Our target is an ATPase with chaperone activity from Burkholderiales: MTSEFQIDIPASFMALYVPPGKIKPTLGQRELAARYELCEDLANLLTEKAANMQFTLGITEELVLAQCEAGLLAEPAVVTPDEARWVVCRLAELLQWPMYQLLQSPAAHTAR

Our starting binder is a nanobody, numbered sequentially along its chain: QVQLQESGGGLVQAGGSLRLSCTTSGFTSSIFALSWFRQAPGEEREFVGAILLEGGRTYYADSVKGRFTISRDNAKNTFYLQMNSLKTEDTAVYYCAAKAFSSTPKPLVSYWGQGTQVTVSS

The two are predicted to dock like this:
Amino acid sequence: MTSEFQIDIPASFMALYVPPGKIKPTLGQRELAARYELCEDLANLLTEKAANMQFTLGITEELVLAQCEAGLLAEPAVVTPDEARWVVCRLAELLQWPMYQLLQSPAAHTAR
Amino acid sequence: QVQLQESGGGLVQAGGSLRLSCTTSGFTSSIFALSWFRQAPGEEREFVGAILLEGGRTYYADSVKGRFTISRDNAKNTFYLQMNSLKTEDTAVYYCAAKAFSSTPKPLVSYWGQGTQVTVSS
């Protein structure tokens, strides 16, 4: 079996590790896959808590996502800032929250 | 509110094995992720690996994958880092750290242990 253990890594995640003007990620394939799996699992893990926070605290979806991002970035951070933003965007997708208006990421749709 | 204590560090010969423990106490039911970091003198702290408590999936830095294994004892609040095939470059202070859910408006909080020294001699 050749290459059958590869993980399909979303383009949005790959882009975190491809510098501007380059096509090759700054990480090897194995490490890149491990970073993606961690970030995807964190997003899935947070879905129940994020929904419960919105329900129990009565705060907006945007505020829930911002607080999750801040918590992911607090030391010790196991993810980079770009990864933390990716995680909360993915979290919003999983919760079916309207996400492009709720997240004003510097890495997102702005001035490319 | 959560306390972490590492143990099991020491001096070991290259090629040898060592098992570190991270004992958790306090309000530990809120912990959802435990991670190990290491720091050699004069270097930045380096991610070693993590375990998500739900599902038990583990993640490792490429430099330790296949040599190090994270596990937990569900009957006790103890997590382990099994380090095999140790190399001199594994010499560092090893820390465990936890991410936990919070009942405050801050959804996540973090806790650190105090560290345990691992020295791998050639």

All structures and binding effects here are computed predictions, not measurements.

## Round 1: L52Y, F101D, S110N

We begin with three changes. In the binder's CDR2, L52 rests against target D41. In CDR3, F101 meets target K49, while S110 touches target P76 and hydrogen-bonds to the E75 backbone.

Predicted affinity falls sharply. The variant cannot be placed reliably, so contacts offer no explanation, and the start remains our working design.

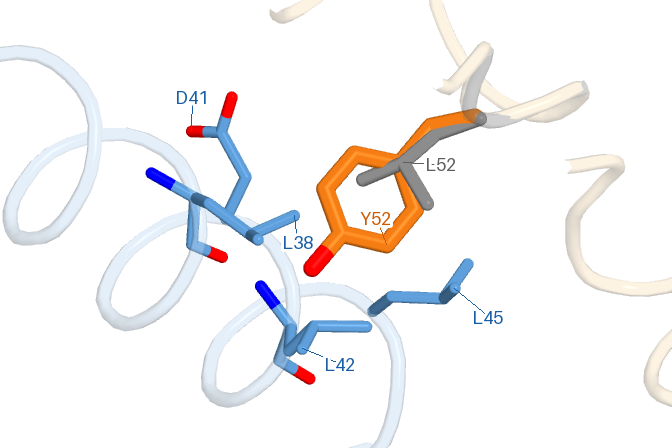
L52Y, overlaid on the earlier pose, with the old side chain gray, the new one orange, and target L38, D41, L42 and L45 blue. The close-ups each come from a single predicted structure, whose polar contacts are dashed; the description keeps to bonds found in a majority of the models.

## Round 2: Y59L, K99I, P105A

Y59, in CDR2, lies against target E37 and L38 and hydrogen-bonds to D41. In CDR3, K99 bonds to the target backbone at G71, A74 and P76, while P105 grazes the surface.

The predicted effect is strongly negative, and we discard all three. No dependable pose emerges, but leucine and isoleucine side chains cannot form those hydrogen bonds, a plausible cost.

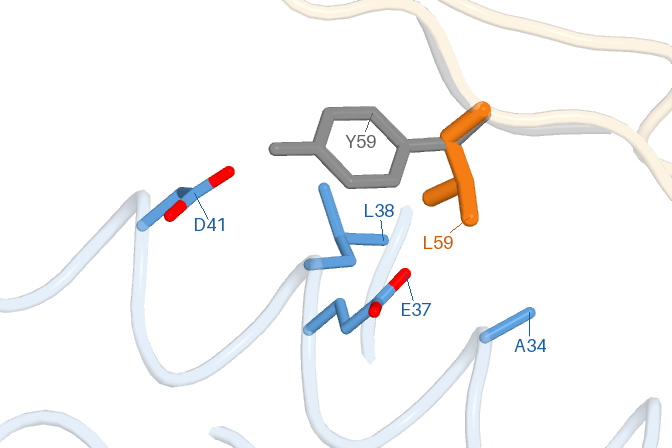
Y59L, overlaid on the earlier pose, near target E37, L38 and D41.

## Round 3: A97V, S110N

Both CDR3 residues touch target P76, and S110 also holds the E75 backbone.

Predicted affinity falls, so neither change stays. The pose is again uncertain; perhaps larger side chains crowd this target loop.

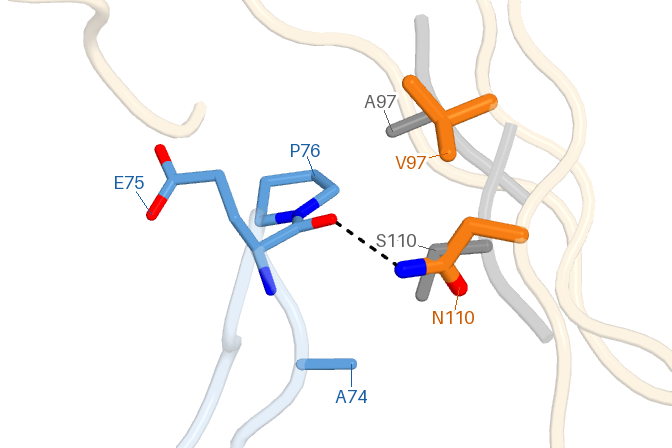
S110N and A97V beside target A74, E75 and P76.

## Round 4: A50F, P105I, P107F

A50, in CDR2, has no steady partner. In CDR3, P105 skims target M53, L57 and Q67, and P107 sits against M53, Q67 and C68.

Predicted affinity rises, and this becomes the working design. F50 reaches target L38 and V78, I105 meets L63, and F107 spreads across L46, K49, A50, M53 and C68. Burying more of this largely hydrophobic surface probably helps, though we cannot credit any single change.

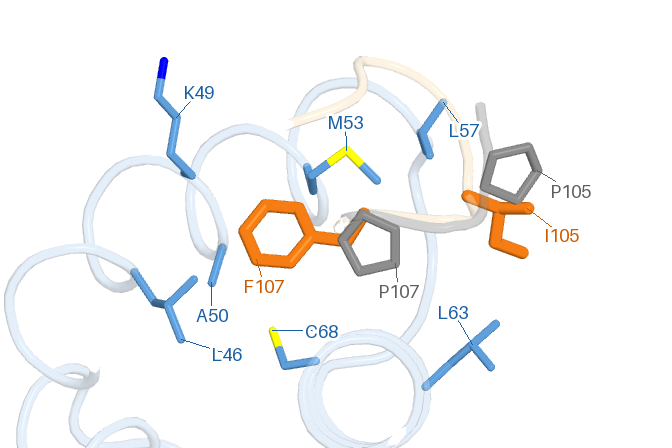
P107F and P105I among target L46, K49, A50, M53, L63 and C68.

## Round 5: F50V, A98M

Our new F50 touches target L38 and V78, while A98, in CDR3, has no lasting contact.

The predicted effect is positive, and we carry both forward. V50 keeps only V78, and M98 stays off the target. Elsewhere, binder F32 gains target L42 and L46, and binder L52 gains L42. The smaller valine may let its neighbours settle closer, or methionine may support the loops from within.

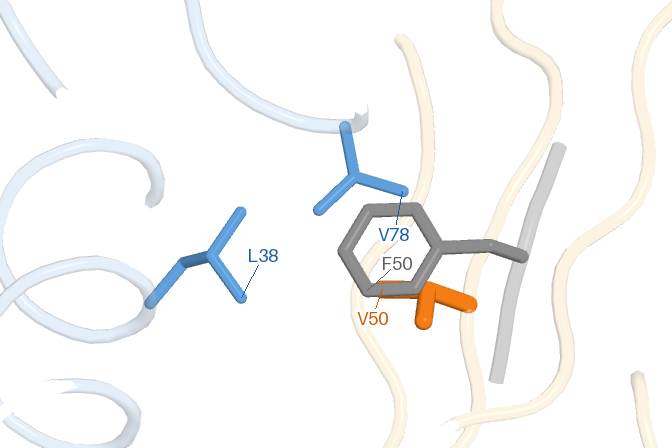
F50V beside target L38 and V78.

## Round 6: S35R, F101T

S35, in CDR1, brushes target P76 and V78. F101 now leans on target L46 and K49.

We see a large fall in predicted affinity and keep neither. Without a trustworthy pose, we can only guess that arginine is too bulky for serine's place.

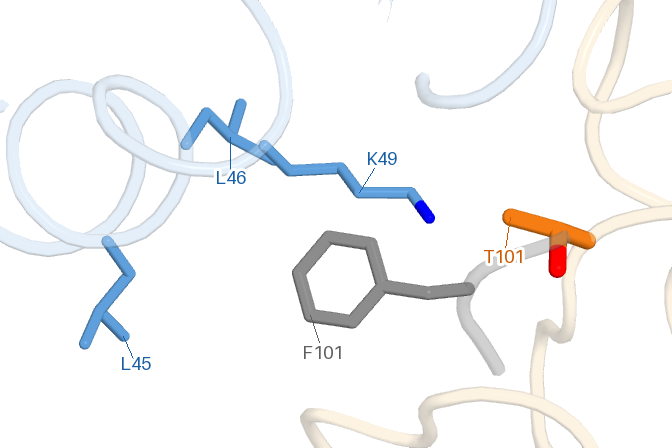
F101T, overlaid on the earlier pose, near target L45, L46 and K49.

## Round 7: Y59H, M98W, S110Y

Y59 covers target E37 and L38, hydrogen-bonding to D41 and the E37 backbone. M98 has no steady partner, and S110 bonds to the backbone of target E75.

Predicted affinity falls steeply, so the working design stands. Yet H59 retains its contacts except the E37 bond, and Y110 keeps its bond while adding packing. Binder V50 and W112 lose target V78 and E75, respectively. W98 makes no steady contact, but its bulk may distort the binder.

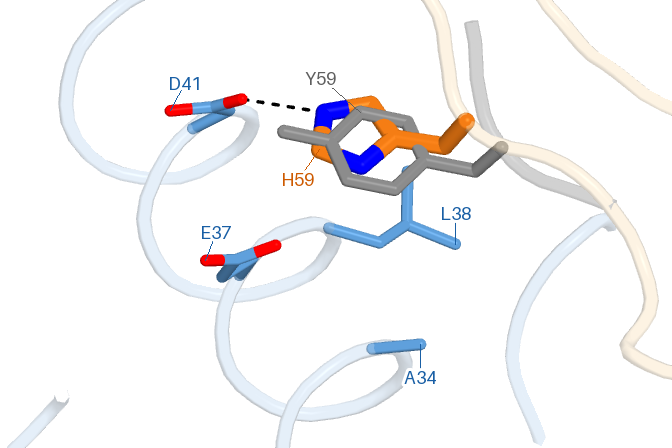
Y59H near target A34, E37, L38 and D41.

## Round 8: F32Y, S102A

F32, in CDR1, nestles against target L42, L45 and L46. S102, in CDR3, has no regular contact.

Here the predicted effect is negative, and both are dropped. Y32 retains only L45, A102 just grazes target M53, and binder F107 loses L46 and A50. A polar hydroxyl probably sits poorly among these leucines.

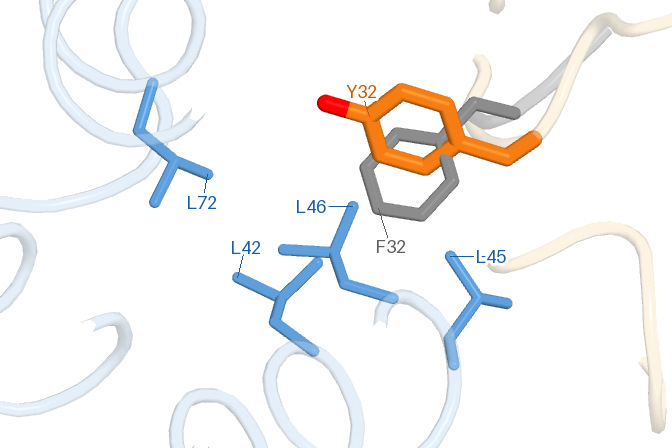
F32Y with target L42, L45, L46 and L72.

## Round 9: V50A, I105S, F107I

V50 touches target V78, I105 now meets Q67, and F107 spans the helical patch around M53.

Predicted affinity falls, and we keep the working design. A50 loses V78, S105 makes only glancing contact, and I107 gives up target L46, K49 and A50. All three side chains shrink, so reduced hydrophobic burial is a likely cause.

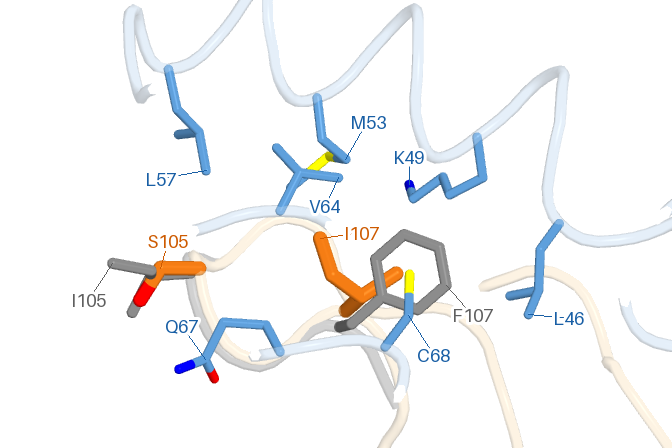
F107I and I105S near target L46, K49, M53, L57, Q67 and C68.

## Round 10: F101N, S110T

Recall that F101 contacts target L46 and K49, and S110 bonds to the E75 backbone.

Predicted affinity is essentially unchanged, and the working design stays. N101 keeps K49, while T110 loses its hydrogen bond. Binder K99 loses its bond to target P76, but the F107 backbone gains one to target K49, perhaps compensating. Neither original side chain seems indispensable.

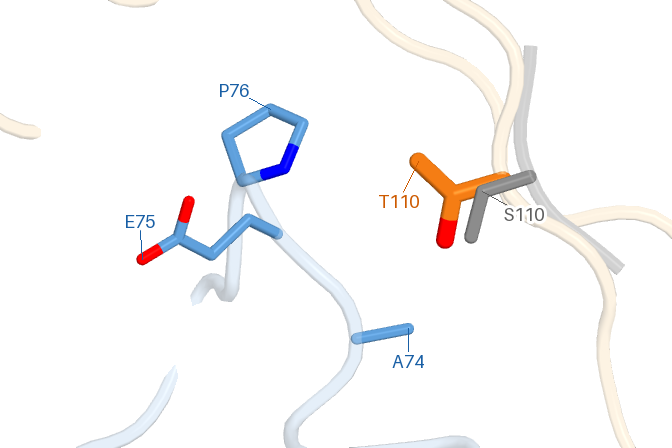
S110T beside target A74, E75 and P76.

## Round 11: V50A, F101Y

Now we trim the valine touching target V78 and add a hydroxyl to the ring against L46 and K49.

The predicted effect is strongly negative, and neither is kept. A50 scarcely reaches V78, Y101 loses L46, and binder Y59 loses its bond to the E37 backbone. Poorer packing may outweigh a new salt bridge between binder R45 and target E75.

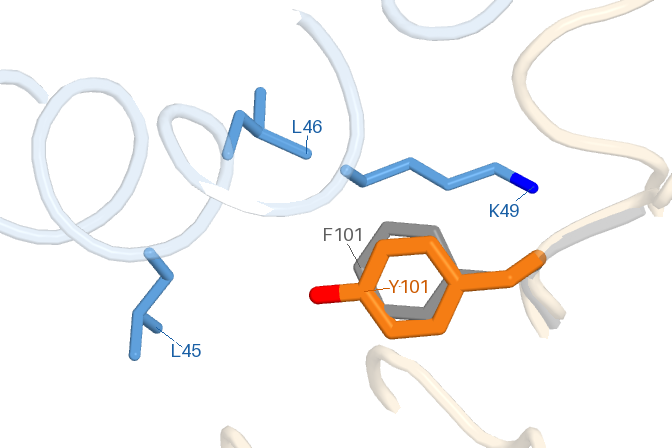
F101Y near target L45, L46 and K49.

## Round 12: F101G, L108W

Both positions belong to CDR3, with F101 against target L46 and K49, and L108 against G71.

Predicted affinity falls a long way, and we discard the pair. W108 reaches target L46, G71 and L72, but G101 loses contact, and binder F107 leaves target A50. Glycine may loosen the loop, or tryptophan may displace its neighbours.

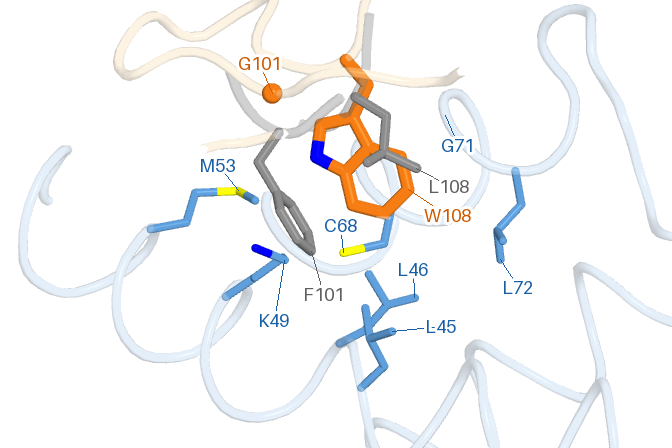
L108W and F101G among target L46, K49, G71 and L72.

## Round 13: T104V, I105W

Also in CDR3, T104 lightly touches target M53 and L57, and I105 rests on Q67.

The pair has a negative predicted effect and is set aside. V104 has no steady contact, and W105 only skims M53 and Q67, suggesting that the large ring fits this spot poorly.

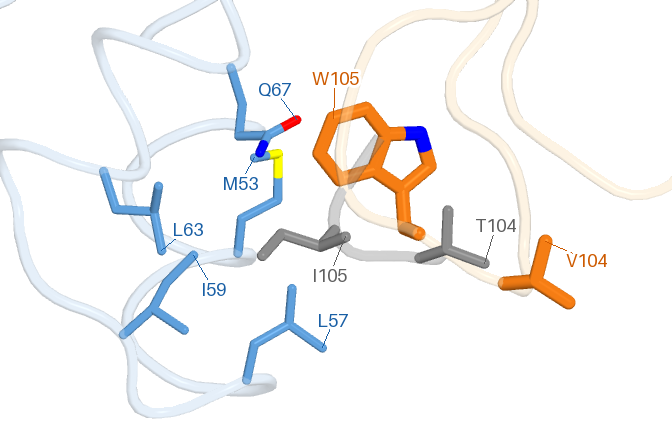
I105W and T104V near target M53, L57, L63 and Q67.

## Round 14: E54F, Y111V

E54, in CDR2, lies against target L45, while Y111, in CDR3, has no stable contact.

Predicted affinity falls, so we take neither forward. F54 still meets L45 and V111 stays off the target, but binder F32 loses its whole leucine patch. Either change might be disturbing F32 indirectly.

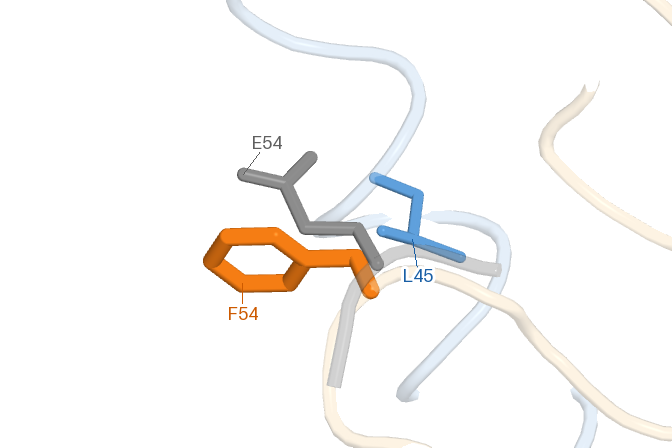
E54F beside target L45.

## Round 15: G55N, R57N

In CDR2, G55 has no steady partner, while R57 forms a salt bridge with target D41.

Predicted affinity rises, and both join the working design. Each asparagine hydrogen-bonds to D41, and N55 also touches target L45. Short, neutral donors may suit this carboxylate better than a long, flexible arginine, though the changes are not tested separately.

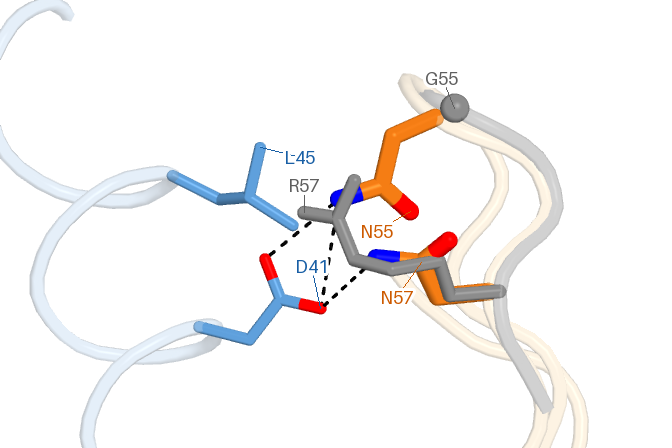
R57N and G55N with target D41 and L45.

## Round 16: V50A, F101Y

This pair returns on the updated working design, where V50 still touches target V78, and F101 touches L46 and K49.

The predicted effect is negative, and both are dropped. Again A50 hardly reaches V78 and Y101 loses L46. Since N101 also loses L46 without an overall penalty, that loss alone is an unlikely explanation.

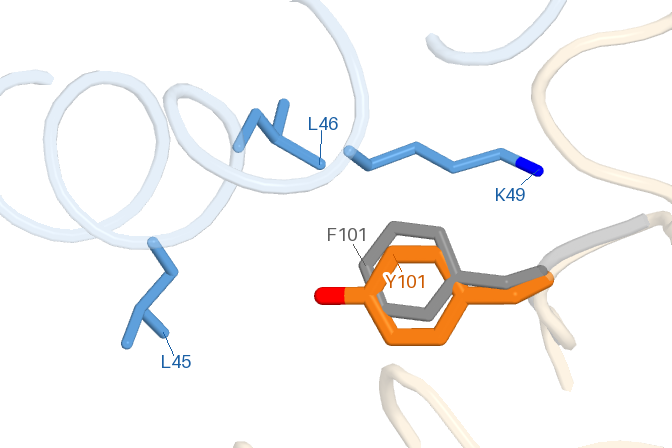
F101Y beside target L45, L46 and K49.

## What this target wants

Our best design comes from round 15. It carries A50V, G55N, R57N, A98M, P105I and P107F, and its predicted affinity is far above that of the start.

Here is its sequence: QVQLQESGGGLVQAGGSLRLSCTTSGFTSSIFALSWFRQAPGEEREFVGVILLENGNTYYADSVKGRFTISRDNAKNTFYLQMNSLKTEDTAVYYCAMKAFSSTIKFLVSYWGQGTQVTVSS

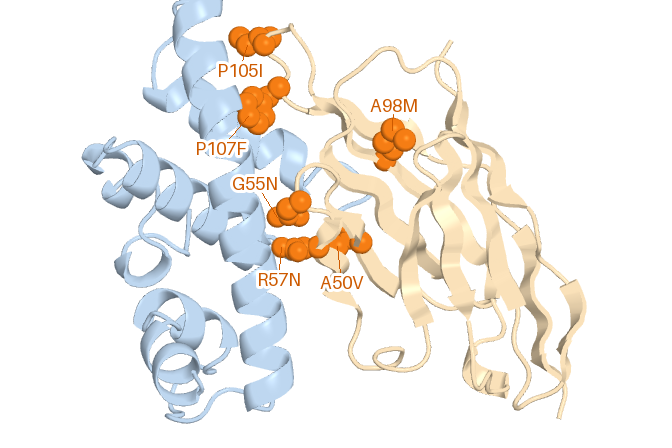
The final complex, with the target pale blue, the binder pale orange, and side chains that differ from the start as orange spheres.

The predictions favor hydrophobic cover for the target's helices: phenylalanine at binder position 32 against L42, L45 and L46, another at 107 around M53, and isoleucine at 105. For target D41, they favor neutral hydrogen-bond donors, here binder N55, N57 and Y59. Along the target's loop, they favor binder K99 bonding to the backbone, with V50, A97 and framework aromatics covering target P76 and V78.

Binder positions 101 and 110 tolerate at least asparagine and threonine together. Remembering that every change comes in company, the predictions argue against a hydroxyl at 32, shrinking V50 or F107, and tryptophan at 98, 105 or 108.